Researcher: Which surface does this 83-residue minibinder cover on its target, a bacterial acyltransferase?

The target sequence is: MIDLTNHTLGKTDQLLEVDLKEDLQQLILTMSQQAKQRILIFSHHLEQCLFDNDELYEALKLLAIKNQRTHIHILLQDIKPITTKGHRLLKLARRISSHISIKLTAKEHQDIFETFLIFDNSAYILHTHPERYDALGNFYDPLKTKHLSEQFEEIWQRGIVDSSLRRLSL

The starting binder is: MSEEELRALRRRGNRLMHEAWPYRFRGDPSRREEARKQLGLFILEIDPEAPEELRRAAEEGVSEELVDRARRVYFEAIRRRSR

Backbone model:
């Protein structure tokens, strides 16, 4: 298991490389637990082995309710796995819809191989191989994070709120 | 190829793909150009039978238009070595 005890979001400029599932899980969780403003997730289908766990759910919930300005945006290339099999983060987004939003990518953005996460304004995880757990990350790299944020925003603006992502009105 | 050697190869490839990826970032052009040259040399190393356009890129660097093709060559080369 990767040791992240000396890594601080917004401070530690060290390029990290992981290629084991457990290490990627820990990197995602640790950065999520330290985020203070926002988390942006561009993912294929919010892979259950990486994202569907109690610890991450709690970290995202705490960020979402922290204050009026925090937000979590989840951008997915395929929503069927979470809408048909269920997912803790889909349930969370439906509960806290003012702070947690999920969109499906538009057709022109469905051929992007790399997916990534952004934490606040200076940290990222870049998942570089769609069929493996190889990833790069840095707790502090504001230039790379700004670049990824601009890419995320371009895709997000064209994103679709599919009806299957919404909770039925009661 | 040993598991350790394959892992080292993947780490090199992932770093080169990261540095050569055509983001909208307008940082140091010479660093981006160098990364694209190293990517071209790397592609030739892992797949000597790569398409001619990519083999020529070893001298000139992988152009932005060819980065996706280089990535696919890289993924396939890793997949073959993982069998």
């Amino acid at each position: 298991m990767i040791d992240l005890t000396n890594h601080t979001l917004g401070k530690t400029d060290q390029l990290l490389e992981v290629d084991l599932k457990e290490d990627l899980q820990q990197l995602i969780l640790t950065m999520s637990q330290q985020a203070k403003q926002r988390i942006l997730i561009f993912s294929h289908h919010l892979e259950q082995c990486l994202f569907d766990n109690d610890e991450l759910y709690e970290a995202l919930k705490l960020l979402a309710i922290k204050n009026q300005r925090t937000h979590i945006h989840i951008l997915l290339q395929d929503i069927k796995p979470i809408t048909t099999k269920g997912h803790r983060l889909l349930k969370l987004a439906r509960r806290i819809s003012s702070h947690i939003s999920i969109k499906l990518t538009a057709k022109e953005h469905q051929d992007i191989f790399e997916t990534f996460l952004i934490f606040d304004n200076s940290a990222y995880i870049l998942h570089t191989h769609p069929e493996r757990y190889d990833a790069l990350g840095n707790f502090y790299d504001p230039l790379k994070t700004k670049h990824l944020s601009e890419q995320f925003e371009e895709i997000w603006q064209r994103g679709i709120v599919d009806s299957s992502l919404r909770r039925l009105s009661l | 190829m040993s598991e350790e050697e394959l892992r080292a190869l993947r780490r090199r490839g992932n770093r080169l793909m990261h540095e050569a990826w055509p983001y909208r970032f307008r940082g140091d052009p010479s660093r981006r150009e160098e990364a694209r040259k190293q990517l071209g040399l790397f592609i030739l190393e892992i797949d000597p039978e790569a398409p001619e356009e990519l083999r020529r890129a070893a001298e000139e660097g992988v152009s932005e238009e060819l980065v996706d093709r280089a990535r696919r060559v890289y993924f396939e080369a890793i997949r073959r070595r993982s069998r």

Modeller: The site spans strands, loops and part of a helix, mixing charged and hydrophobic side chains. Every structure and binding effect here comes from computation, not experiment.

Researcher: The starting binder has no reliable pose, so contacts are unknown for its R15 in helix 1 and R79 in helix 4. Would you keep the R15->K/R79->Y variant or drop it?

Modeller: Drop it; predicted binding suffers. Its placement is also uncertain, so contacts offer no explanation. The start remains the reference, the best design so far, on which each variant is built.

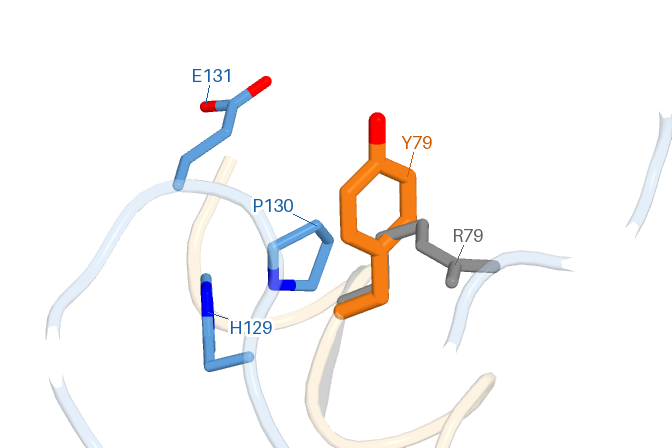
R79->Y near target H129, P130 and E131, with the old binder overlaid on the new pose, the old side chain gray, the new orange and target residues blue. These views use one predicted model apiece and draw its polar contacts as dashes; a bond that most other predictions lack is treated as absent in the text.

Researcher: Does R7->H, in helix 1, retain, exceed or fall short of the reference's binding?

Modeller: It falls short in the prediction, still without a settled pose. Histidine is mostly neutral, so losing positive charge may matter.

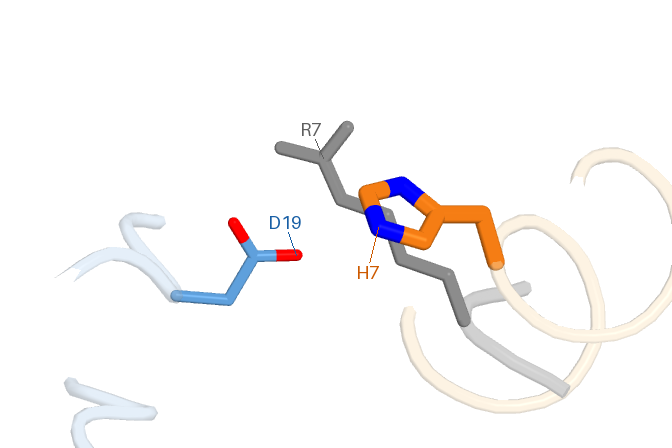
R7->H beside target D19.

Researcher: Does Y23->F/R79->F, changing a binder loop and helix 4, hurt binding?

Modeller: Yes, it is predicted to hurt. A hydroxyl and a charge disappear together, and with no dependable pose, neither can be blamed.

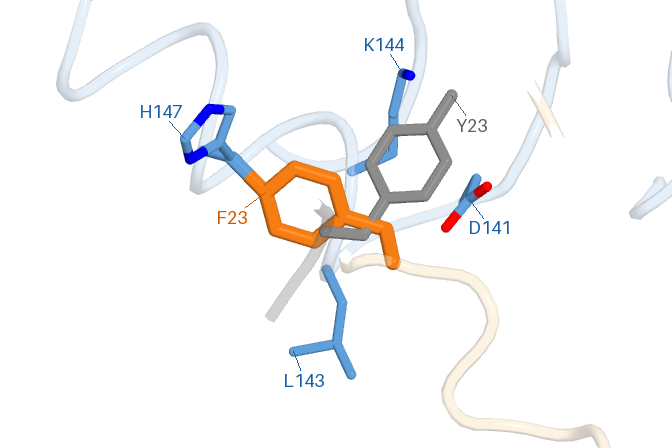
Y23->F near target D141, L143, K144 and H147, with the old binder overlaid on the new pose.

Researcher: Is binding gained or reduced with R10->S/R11->E, in helix 1?

Modeller: Reduced, as modelled. The placement stays unresolved, but swapping two positive side chains for a neutral and an acidic one may suit the target's acidic residues poorly.

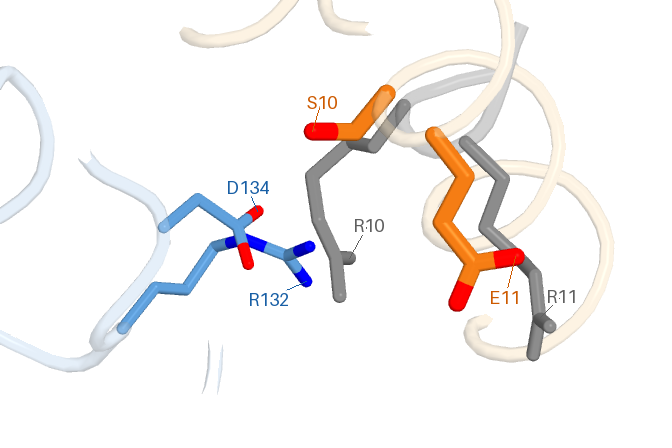
R10->S/R11->E near target R132 and D134, with the old binder overlaid on the new pose.

Researcher: Binder W21 sits in a loop, its partners unknown. Does W21->E improve complementarity with the target?

Modeller: Yes, predicted binding improves greatly, and a well-defined pose appears. Binder E21 rests against target K144 and forms a salt bridge with it. That charge pairing, impossible for tryptophan, probably helps position the binder. This becomes the reference.

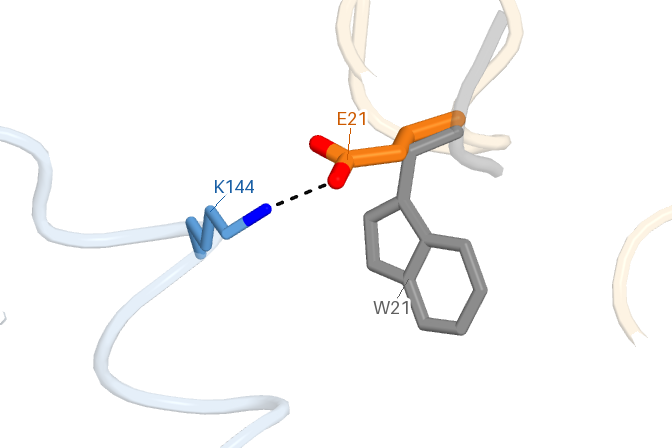
W21->E beside target K144, with the old binder overlaid on the new pose.

Researcher: In helix 1, binder R10 lies against target H129 and the like-charged R132, and salt-bridges D134. Binder N14 hydrogen-bonds to target T128 and H129 and touches L136. How does R10->L/N14->Y alter the interaction?

Modeller: The modelled interaction is sharply diminished, and the pose becomes uncertain. Leucine cannot form the salt bridge, and tyrosine may be too bulky for asparagine's polar niche. Either could be responsible.

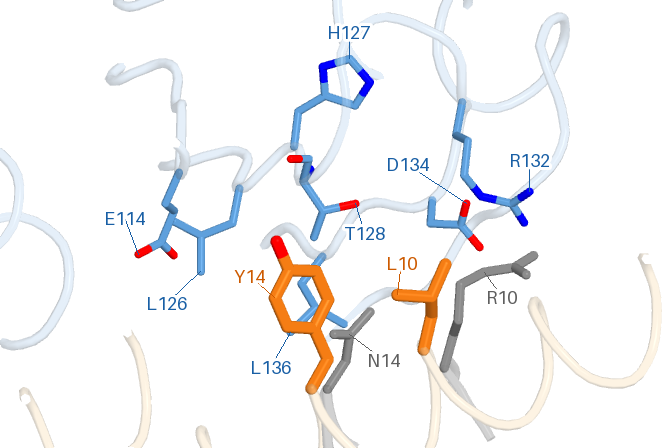
R10->L/N14->Y among target residues including T128, R132, D134 and L136.

Researcher: In helix 4, binder F75 contacts target F113, E114, T128 and H129, while binder I78 leans on that same histidine. Would you keep F75->A/I78->V or drop it?

Modeller: Drop it; computed binding suffers badly, and the binder has no clear placement. Both side chains shrink, probably removing nonpolar packing that seats this helix.

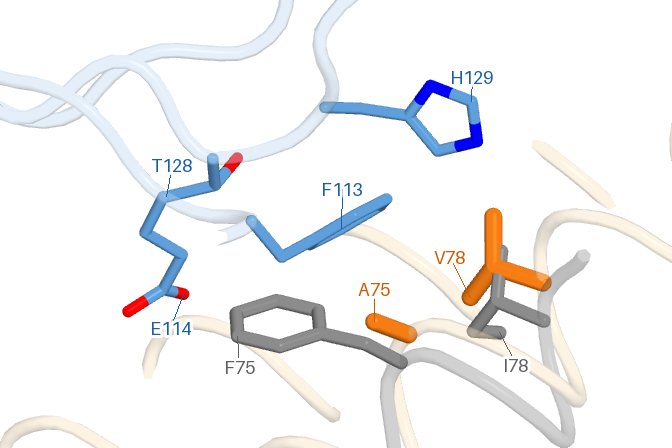
F75->A/I78->V facing target F113, E114, T128 and H129.

Researcher: Also in helix 4, binder R71 salt-bridges target E114, and binder Y74 hydrogen-bonds to target H129. Does R71->K/Y74->H retain, exceed or fall short of the reference's binding?

Modeller: It exceeds it in the prediction, so both mutations carry forward. Binder K71 keeps the salt bridge, though near the target's positive K144, and binder H74 only grazes target H129. Binder F75 trades target E114, T128 and H129 for P130. That repacking may help, but neither mutation can take the credit alone.

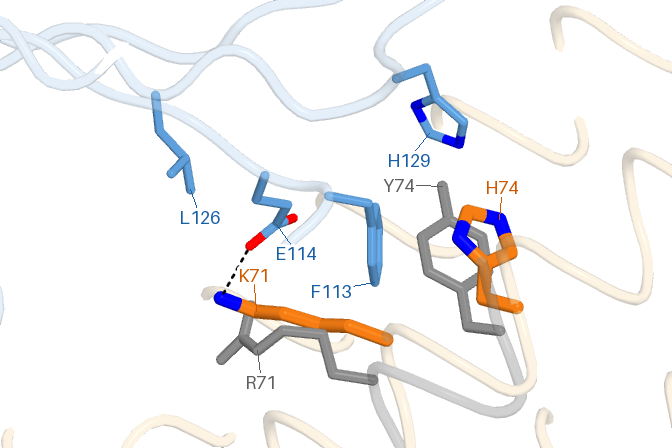
R71->K/Y74->H near target F113, E114, L126 and H129.

Researcher: Binder E64, in helix 4, has no persistent target contact. Does E64->Q hurt binding?

Modeller: No, predicted binding is essentially unchanged. Binder Q64 meets target H147, while binder E21 loses its packing against target K144, perhaps cancelling the gain. The reference keeps E64.

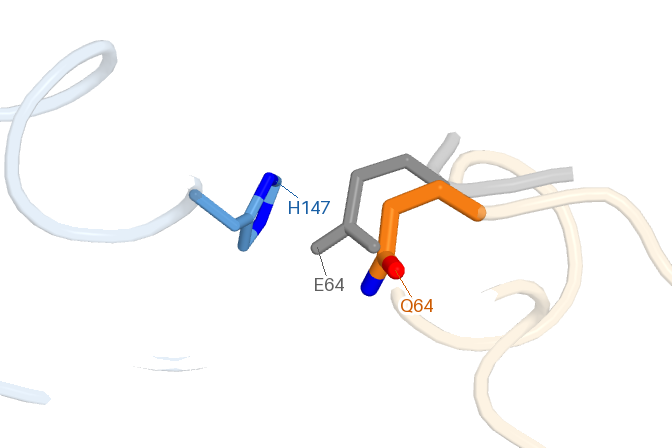
E64->Q beside target H147.

Researcher: The binder's loop residue R24 salt-bridges target D141, near the positive K144. Binder R72, in helix 4, hydrogen-bonds to the target's D111 backbone and touches F113. Is binding gained or reduced with R24->S/R72->K?

Modeller: Greatly reduced, by prediction. The serine makes no lasting contact, and the lysine keeps only target F113. Binder R10 and E21 also lose some packing, and a new salt bridge from binder R26 to target D13 does not compensate. Arginine's reach and hydrogen bonding plausibly matter at one or both positions.

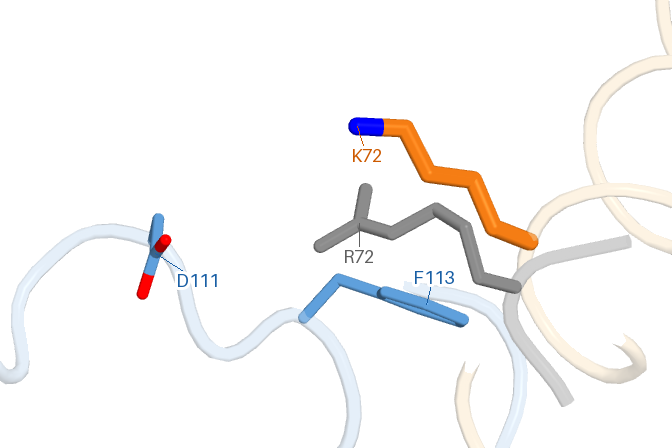
R72->K beside target D111 and F113.

Researcher: Binder E3, in helix 1, brushes target R132, and binder E21 pairs with target K144. Does E3->Q/E21->L improve complementarity?

Modeller: No, modelled binding worsens markedly. The glutamine holds no contact, and the leucine hardly reaches target K144. The lost salt bridge is the likely cause, given what glutamate achieved alone at position 21, though position 3 may contribute.

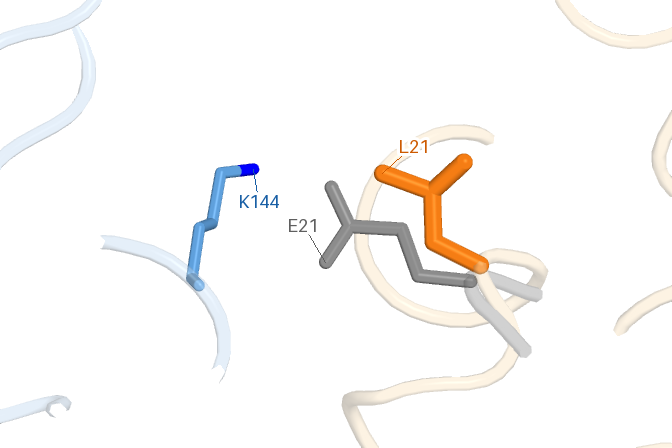
E21->L beside target K144.

Researcher: Binder R11 salt-bridges target E17 and D19, while binder I78 now only skims target H129. How does R11->G/I78->K alter the interaction?

Modeller: It is predicted to be much diminished, with no trustworthy pose. Glycine removes the charge pairing and may loosen helix 1, while lysine puts charge at a hydrophobic position. Their effects cannot be separated.

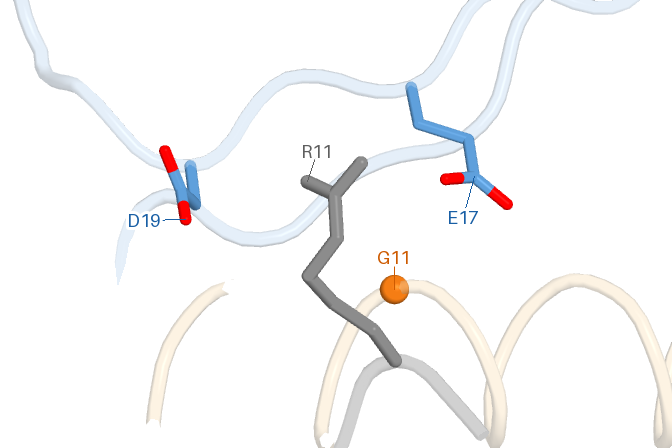
R11->G opposite target E17 and D19.

Researcher: Binder M17, in helix 1, makes no consistent target contact. Would you keep M17->F or drop it?

Modeller: Keep it; predicted binding improves, making this the reference. The phenylalanine has no regular target partner either, but binder E3 gains a salt bridge with target R132. Altered packing within the binder might be involved; direct contacts don't explain it.

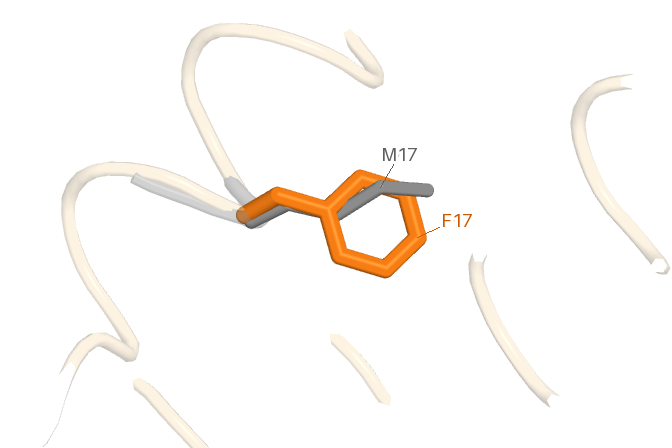
M17->F, with no target residue near enough to draw.

Researcher: Binder I78 still makes only glancing contact with target H129. Does I78->S retain, exceed or fall short of the reference's binding?

Modeller: It falls far short, as computed. Binder S78 hydrogen-bonds to target R132, and binder N14 to target D134. However, binder E3 and R10 lose their salt bridges to those same residues, and R10 stops packing against target H129. Isoleucine's bulk may support the surrounding arrangement, which also fits the paired variants carrying valine or lysine here.

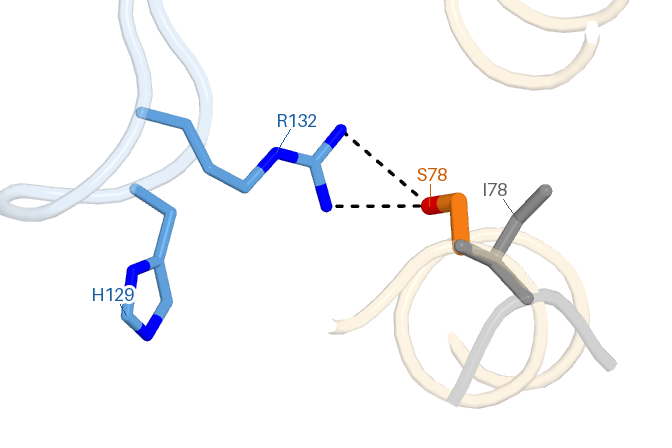
I78->S near target H129 and R132.

Researcher: In helix 4, binder V73 has no stable target contact, while binder F75 sits against target F113 and P130. Does V73->E/F75->I hurt binding?

Modeller: Yes, it hurts predicted binding severely. Neither new residue engages the target steadily, the pose shifts, binder E3 loses its salt bridge, and binder R10 loses packing. Isoleucine probably cannot replace the aromatic ring, although the glutamate could also disturb the binder's fold.

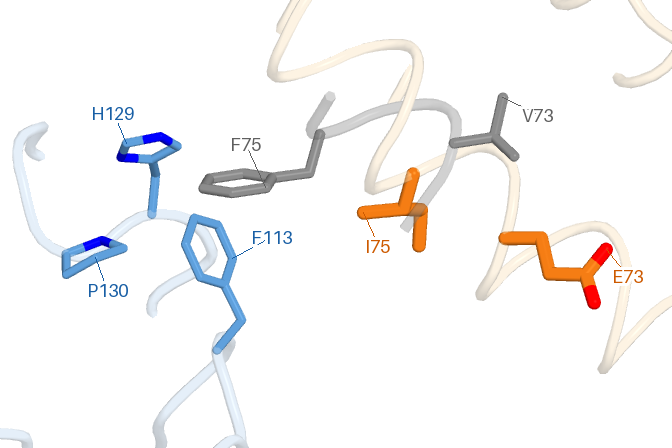
V73->E/F75->I near target F113, H129 and P130.

Researcher: Which design comes out best overall?

Modeller: The one carrying M17->F/W21->E/R71->K/Y74->H, with a well-defined interface and far better predicted binding than the start.

Its sequence is: MSEEELRALRRRGNRLFHEAEPYRFRGDPSRREEARKQLGLFILEIDPEAPEELRRAAEEGVSEELVDRAKRVHFEAIRRRSR

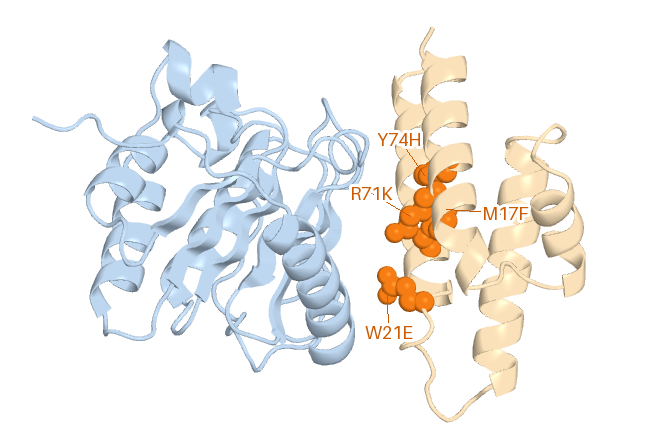
The whole final complex, with the target pale blue, the binder pale orange and side chains that differ from the start as orange spheres.

Researcher: What does this target want from a binder?

Modeller: The predictions favor matched charges around a few aromatic contacts. On binder helix 1, arginines at 7, 11 and 15 meet the target's acidic E17 and D19 patch. Binder R10 pairs with target D134, binder E3 with target R132, and the binder's small, polar N14 hydrogen-bonds to target T128.

In the binder loop, they favor glutamate at 21 for target K144, the clearest single gain. Tyrosine at 23 covers target L143, K144 and H147, and arginine at 24 reaches target D141. On binder helix 4, they favor a positive residue at 71 for target E114, arginine at 72 for target D111, and phenylalanine at 75 for target F113 and P130. Binder F17 and I78 are preferred despite little direct contact.

The predictions disfavor stripping those charges or shrinking binder F75, though that evidence comes mostly from paired mutations. They also disfavor a small polar residue at binder position 78, where new hydrogen bonds come at the expense of existing salt bridges.